Mutating a nanobody against archaeal ribosomal protein uS10

Our target is the small ribosomal subunit protein uS10 from Archaea.

Target sequence: MLVIVMPARTTRAPQHPRRGIREVKITLISRDHRILTKIAEELRQKALDKGVRVRGPIPLPTRRLIIPIRRSPDGRGTETIDHWEMRIHKRVLYIELTTPEILRDIMKTEFPTEVEVEMRMIER

Starting nanobody, numbered sequentially along the chain: EVQLVESGGGLVQTGDSLRLSCAASGSIIINVRMAWFRQAPGKQRELVARVRNNRNPSYADFAKVRFTISRDTAKQTVYLQMSSLRPEDTAVYYCAVERLAQRYWGQGTQVTVSS

Predicted complex (target, then binder):
């Protein structure tokens, strides 16, 4: 059986992380799913414009919080309780740090106050 | 995980000022709230102040005049400037990061105000 190096097979061009290359994991959290989608897309496009590999945005399960509140403004009718639902949305991106420009662009991004951001370095 | 380390506590006299610091490490966090709480012996832990991005600080009633919270996002540090200290301010002061649905605590720093 002759083994031949195939230069361009799309079914064999994997999209997995490369070993020894650092990534930044960016977690975006908000009550507003629309602004999360917008910010995640912006970050993804910055990576693609620099020719940098990116995974995501990966949506994580939406967390639902039930908040009991009292209906009476003066405390009378304390037995009357409303339940408010708060939804917490999350997106994750992984961006390879193959150029110093991409990390600078990410750090200069002005994140809206509605979006909580956590960034952590990951080595592959 | 974000780790929180408080510093700046100690023994002071009534009327003194003291500045507490809380350093966050492990990750870069943006647009989360950071807060100071305190717990006196035999009492429940209570909010002192909170801030997000060094904007829109809020304070408990006892702290509005005498305490100032601030944040240096570049250093991932939050401060509590306390002035005109009174013996009733004696407590362990805790730093917290408040994420949506989650709160992380530091180890606390003791503040003791003698008369």
């Amino acid at each position: 059986m002759l083994v031949i190096v195939m230069p361009a097979r799309t079914t064999r061009a994997p999209q997995h992380p490369r070993r020894g290359i650092r990534e930044v994991k960016i977690t975006l959290i908000s009550r507003d799913h629309r602004i999360l989608t917008k910010i995640a897309e912006e970050l993804r496009q910055k990576a693609l414009d620099k020719g940098v590999r990116v995974r995501g945005p990966i949506p994580l399960p939406t967390r639902r919080l039930i908040i009991p509140i009292r209906r009476s403004p003066d405390g009378r009718g304390t037995e009357t309780i409303d339940h408010w639902e708060m939804r917490i949305h999350k997106r994750v991106l992984y961006i390879e740090l193959t150029t110093p420009e991409i990390l600078r662009d990410i750090m200069k991004t002005e994140f809206p106050t509605e979006v909580e951001v956590e960034m952590r370095m990951i080595e592959r | 995980e974000v780790q929180l380390v408080e510093s700046g506590g100690g023994l002071v006299q009534t009327g003194d000022s003291l500045r507490l610091s809380c350093a966050a490490s492990g990750s870069i966090i943006i647009n989360v709230r950071m807060a100071w709480f305190r717990q006196a012996p035999g009492k429940q832990r209570e909010l002192v102040a909170r801030v997000r991005n060094n904007r829109n600080p809020s304070y408990a009633d006892f702290a509005k005049v005498r305490f100032t919270i601030s944040r240096d996002t570049a250093k991932q540090t939050v401060y509590l400037q306390m002035s005109s200290l009174r013996p009733e301010d004696t407590a362990v002061y805790y730093c917290a990061v408040e994420r949506l649905a989650q709160r992380y605590w530091g180890q606390g720093t003791q503040v003791t105000v003698s008369s």

Every structure and binding effect here is a computer prediction rather than a measurement.

We begin with I30G in the binder's CDR1. The isoleucine rests against target F111 and V117, and its backbone hydrogen-bonds to that of V117. The prediction is a large regression from the parent, our best design so far, and no reliable pose emerges. Glycine probably gives up a hydrophobic anchor and loosens the backbone pairing too. We keep I30.

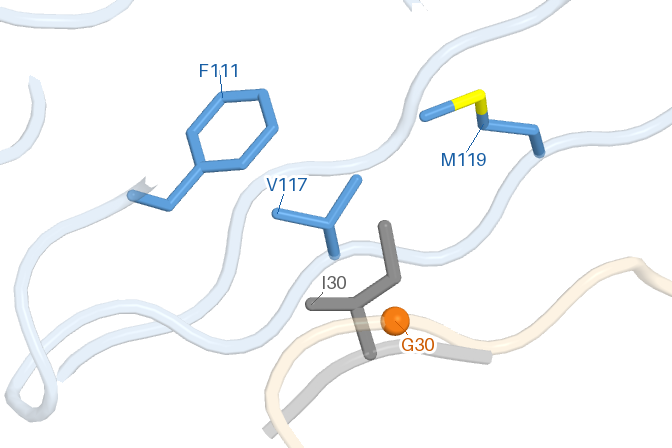
I30G beside target F111, V117 and M119, with the old side chain gray, the new one orange and target residues blue. Here and below, any dashes link polar atoms that lie close in one sampled model; the description keeps to bonds found in a majority of the models.

Next come I29L and A101L. The binder's I29, in CDR1, only grazes target V117 and E118, while A101, in CDR3, lies against target L65. In the model, the pair seems to help binding. L29 now leans on target E118, and L101 reaches target R63 and I88. Both may bury more surface, though we cannot divide the credit. This design becomes the parent.

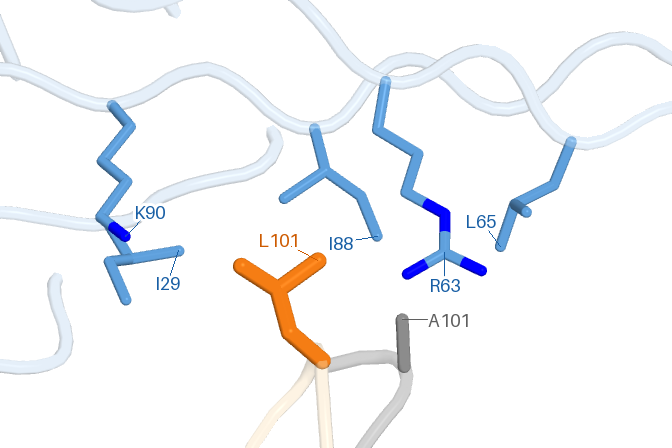
A101L with target I29, R63, L65, I88 and K90.

Now take L29Y with N31F. L29 contacts target E118, and N31 hydrogen-bonds to the target backbone at F111, P112 and V115 while touching T113. With both applied, predicted binding is sharply reduced, and no dependable pose is found. Phenylalanine cannot make those hydrogen bonds, although the bulky tyrosine could also contribute. Neither is kept.

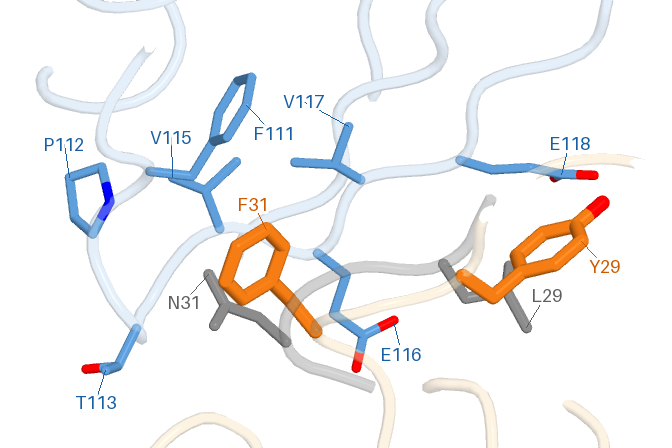
N31F and L29Y laid onto the parent's pose, along target F111 to T113 and V115 to E118.

E98Y changes a CDR3 glutamate that just brushes target E116. We get essentially no predicted change from the parent, which stays. The tyrosine is equally peripheral, so this position probably contributes little directly. Binder L101 also loses touch with target R63 and I88, at no evident cost.

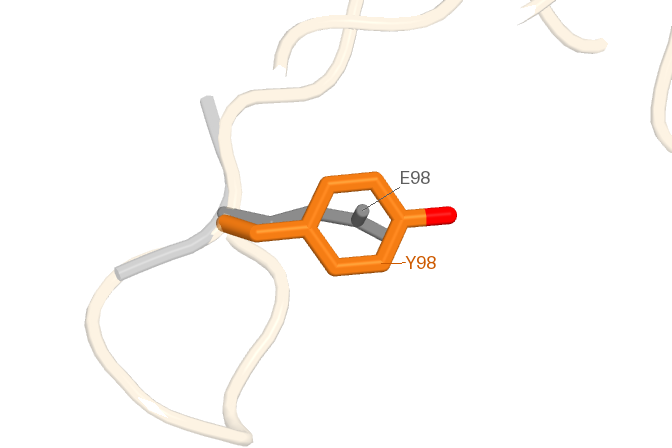
E98Y, with no target residue near enough to draw.

The next design combines S27I and R52K. S27 sits against target E118 and hydrogen-bonds to it, while R52, in CDR2, hardly reaches target T113. Together they seem not to matter for computed binding. I27 keeps the contact without the hydrogen bond, and K52 gains a bond to the backbone of T113. The changes may cancel or both be minor, and we keep the parent.

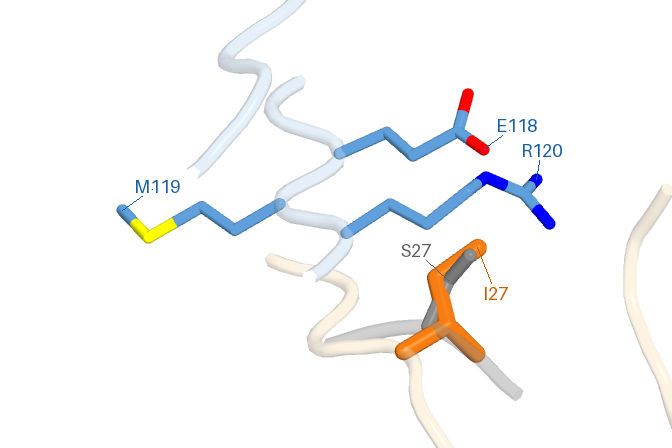
S27I near target E118, M119 and R120.

Consider N31I with V32G. N31 holds the target's loop by its backbone, and V32 lies against target E116. With these applied, binding is expected to fall steeply. No convincing pose remains, perhaps because CDR1 loses hydrogen bonding and rigidity at once. We discard the pair.

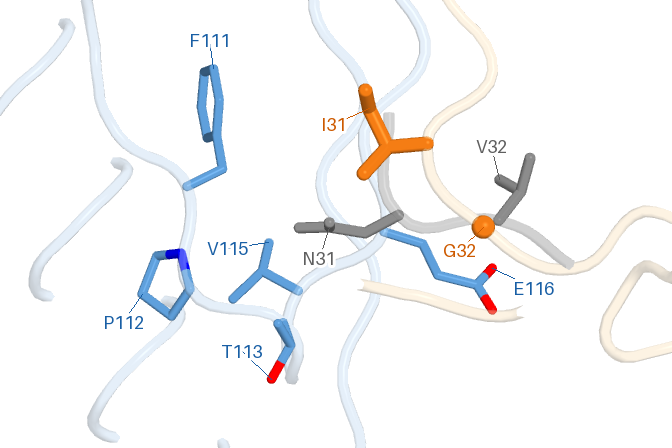
N31I and V32G laid onto the parent's pose, beside target F111, P112, T113, V115 and E116.

V32P puts proline in place of that same valine against target E116. The prediction is level with the parent, which we retain. P32 makes no lasting contact, and binder N31 loses its bonds to target F111 and P112 and its contact with T113. Meanwhile, binder I30 reaches target M119 and binder R99 forms a salt bridge with target E116, which may compensate.

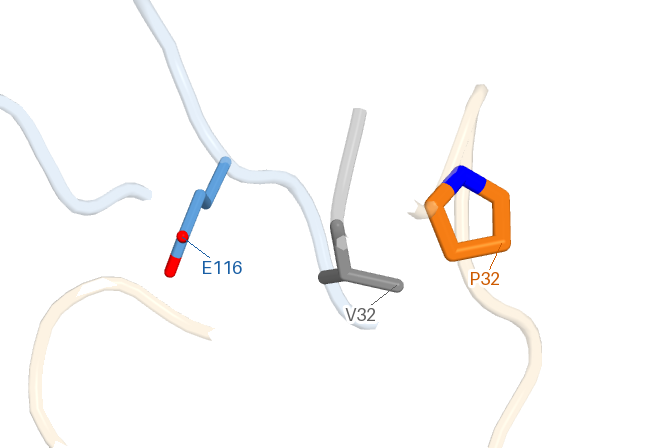
V32P beside target E116.

Now we try I30M and N31Y, replacing the residue on target F111 and V117 and its neighbour that hydrogen-bonds to the target's loop. In the model, this seems to hurt binding badly, and no pose can be trusted. A ring probably fits poorly where the small amide sat, but we cannot separate that from the methionine's effect. The parent stands.

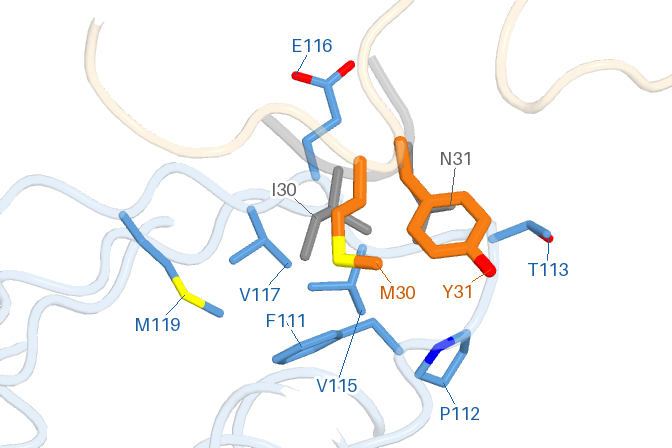
I30M and N31Y laid onto the parent's pose, near target F111 to T113, V115 to V117 and M119.

What about V32G alone, removing the side chain that meets target E116? With it applied, predicted binding is greatly reduced, with no reliable pose, so V32 stays. Proline lost that contact too and was tolerated. The likelier problem, then, is glycine's flexibility: valine and proline both restrict the backbone and may hold CDR1 in shape.

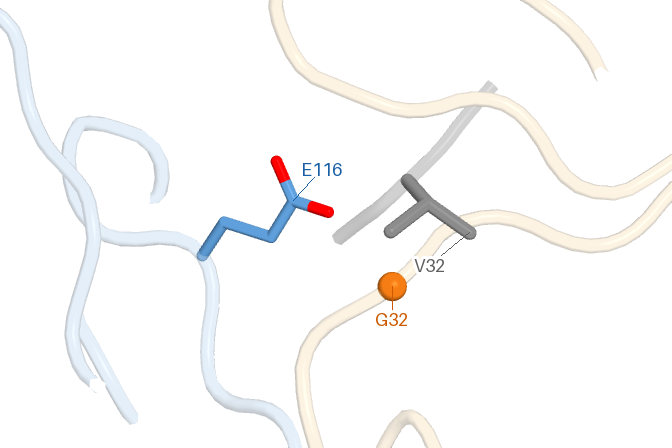
V32G with target E116.

In CDR3, we turn to R99Y and L101Q. R99 forms a salt bridge with target E118, and L101 rests on target R63 and I88. This is a predicted regression, and we drop it. Y99 lies against target E116 and E118 without a salt bridge, Q101 only skims target L65 and M86, and binder N31 slips off target T113. A polar glutamine may suit the leucine's patch poorly, though neither mutation is isolated.

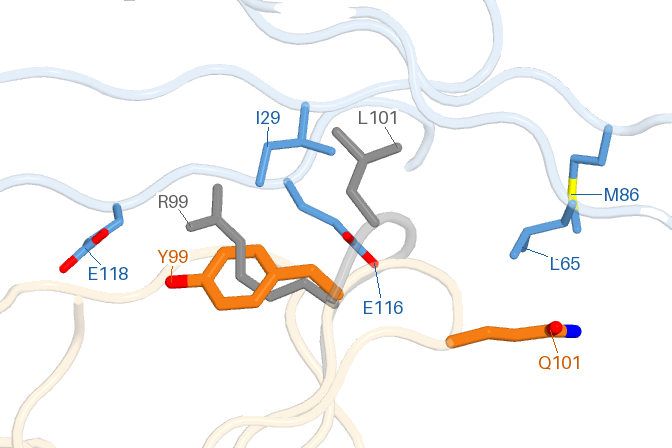
L101Q and R99Y with target I29, L65, M86, E116 and E118, the old binder laid onto the new pose.

Next is N31I by itself, replacing the amide bonded to the backbone of target F111, P112 and V115. The modelled effect on binding is severely harmful. I31 finds no stable contact, and the pose shifts. Binder S27 leaves target E118, while binder I30 picks up target M107 and M119, and binder R55 pairs with target E110. These gains do not make up the loss, which suggests that the asparagine's hydrogen bonds position the nanobody. We keep N31.

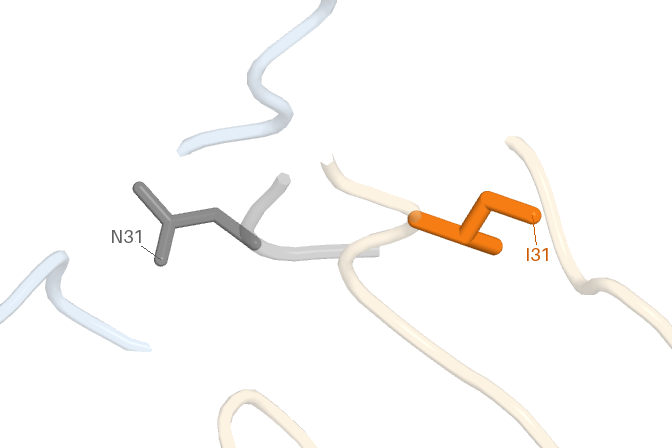
N31I with the old binder laid onto the new pose and no target residue close enough to show.

R99T replaces the arginine that lies against target E118 and forms a salt bridge with it. With this applied, binding is predicted to be enhanced. Yet T99 merely grazes target E116, so the contacts do not explain the gain. Perhaps a compact residue fits here more easily than arginine or tyrosine. This is our new parent.

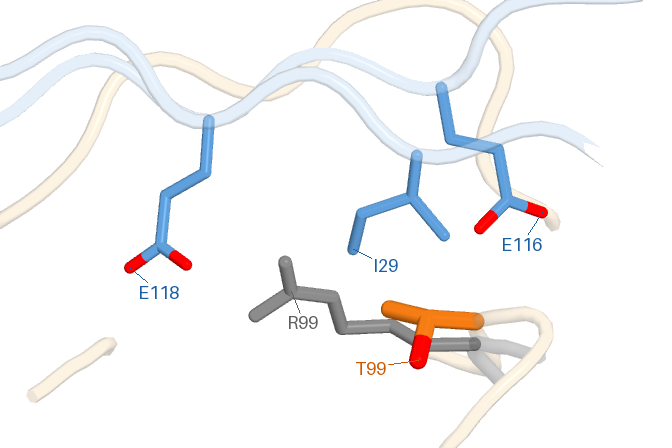
R99T with target I29, E116 and E118.

R55E in CDR2 and R103T in CDR3 change two arginines with no persistent target contact. The prediction shows no real change from the parent. The replacements make no lasting contact either, so charge here probably matters little, and we carry neither forward.

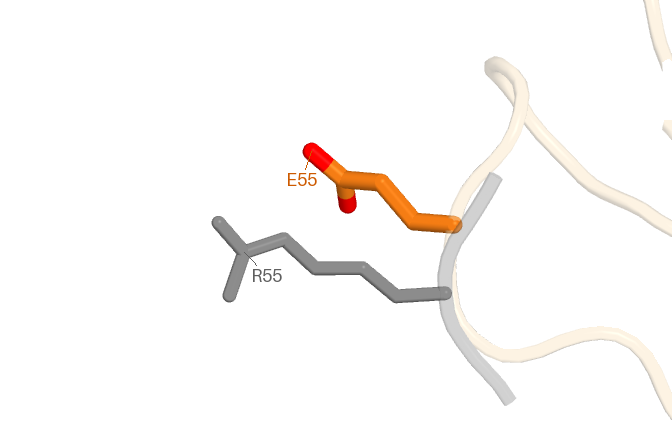
R55E, with no target residue in drawing range.

G26T adds a side chain to a CDR1 glycine that barely reaches target R120. It seems not to matter for predicted binding. Threonine only brushes target M119, R120 and M121, probably too lightly to count. The parent is unchanged.

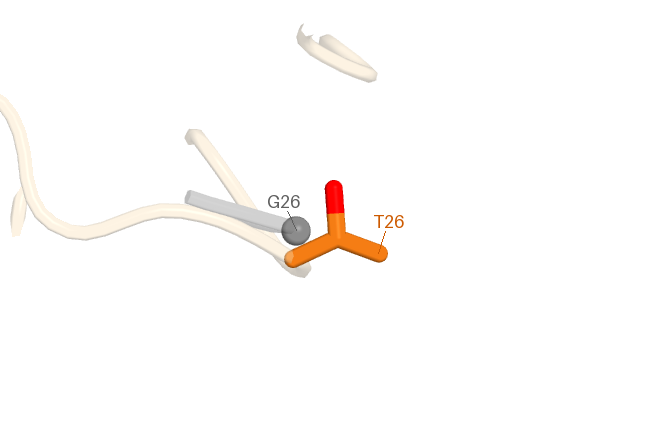
G26T, with no target residue close enough to appear.

Now consider I30F and L101W. I30 sits on target F111 and V117, and in this parent L101 contacts target I29, R63, I88 and K90. With both applied, binding is expected to be maintained. F30 keeps the backbone pairing and its contacts, and adds target M119. W101 keeps its partners and adds a backbone hydrogen bond to target R63, while binder Y104 bonds to target E118. Both sites apparently have room for aromatic rings, but with no net gain we keep the parent.

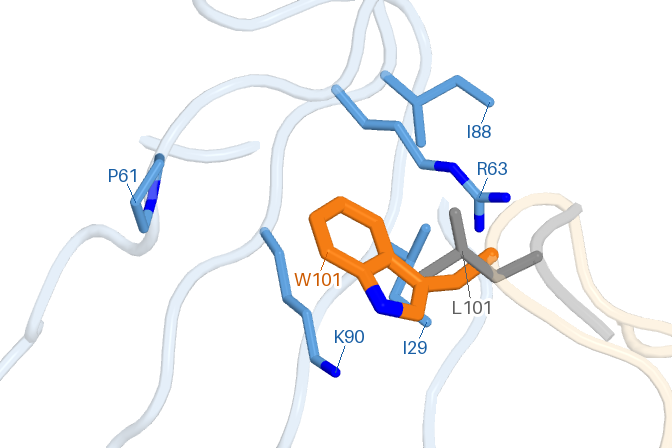
L101W among target I29, P61, R63, I88 and K90.

S27D replaces the serine hydrogen-bonded to target E118. The computed result matches the parent, so serine stays. D27 forms a salt bridge with target R120 but sits near the like charge of E118, and attraction and repulsion may offset each other. Binder L100 also loses contact with target R31.

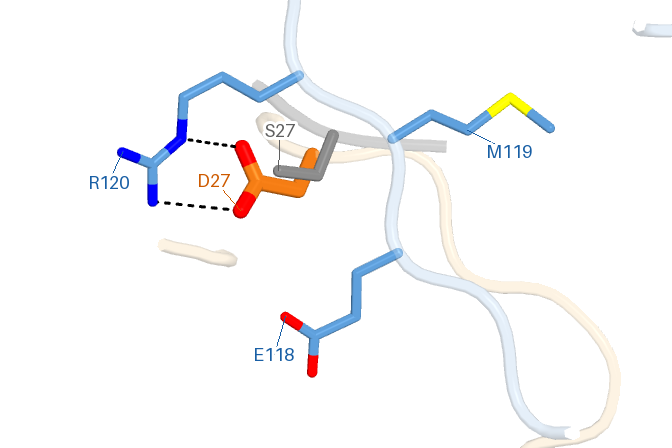
S27D beside target E118, M119 and R120.

I28H changes a residue that touches M107 on a target helix and pairs backbone to backbone with target M119. In the model, this seems to make no difference to binding. Histidine preserves both interactions and also leans on M119. The backbone bond may matter more than the side chain's identity, and we keep I28.

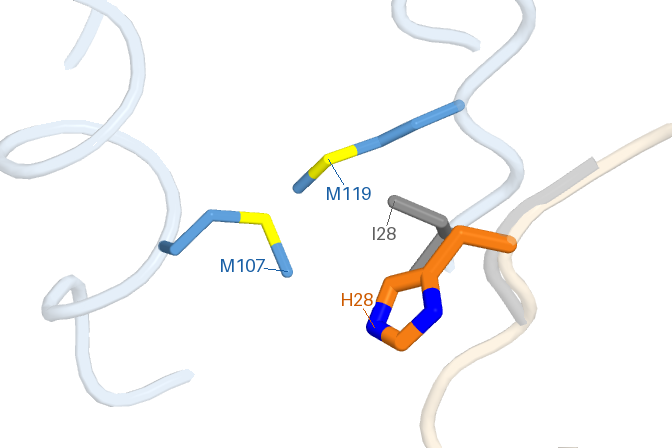
I28H with target M107 and M119.

The best design overall carries I29L, R99T and A101L. It is predicted to bind far better than the starting nanobody, with moderate confidence in the modelled interface.

Final sequence: EVQLVESGGGLVQTGDSLRLSCAASGSILINVRMAWFRQAPGKQRELVARVRNNRNPSYADFAKVRFTISRDTAKQTVYLQMSSLRPEDTAVYYCAVETLLQRYWGQGTQVTVSS

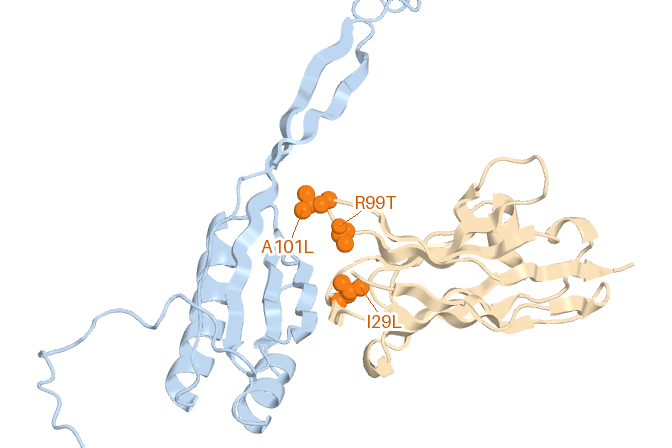
The final complex, with the target pale blue, the binder pale orange and side chains that differ from the start as orange spheres.

So what does this target want? The predictions favor a CDR1 that pairs with the target's strand, using the backbones of binder positions 28 and 30 to meet target M119 and V117. They favor a substantial hydrophobic side chain at binder position 30 against target F111 and V117, asparagine at 31 to bond to the target loop's backbone, and a conformationally restricted residue at 32. Leucine at binder position 29, against target E118, was favored together with leucine at 101.

In CDR3, the preferred model has threonine at 99 and two leucines. L100, never varied here, contacts target I29, S30, R31, I88 and E116, while L101 covers target I29, R63, I88 and K90. The predictions argue against glycine at binder positions 30 and 32, against hydrophobic or aromatic replacements at 31 and, less certainly, against glutamine at 101. Extra contacts and salt bridges do not by themselves bring better predicted binding.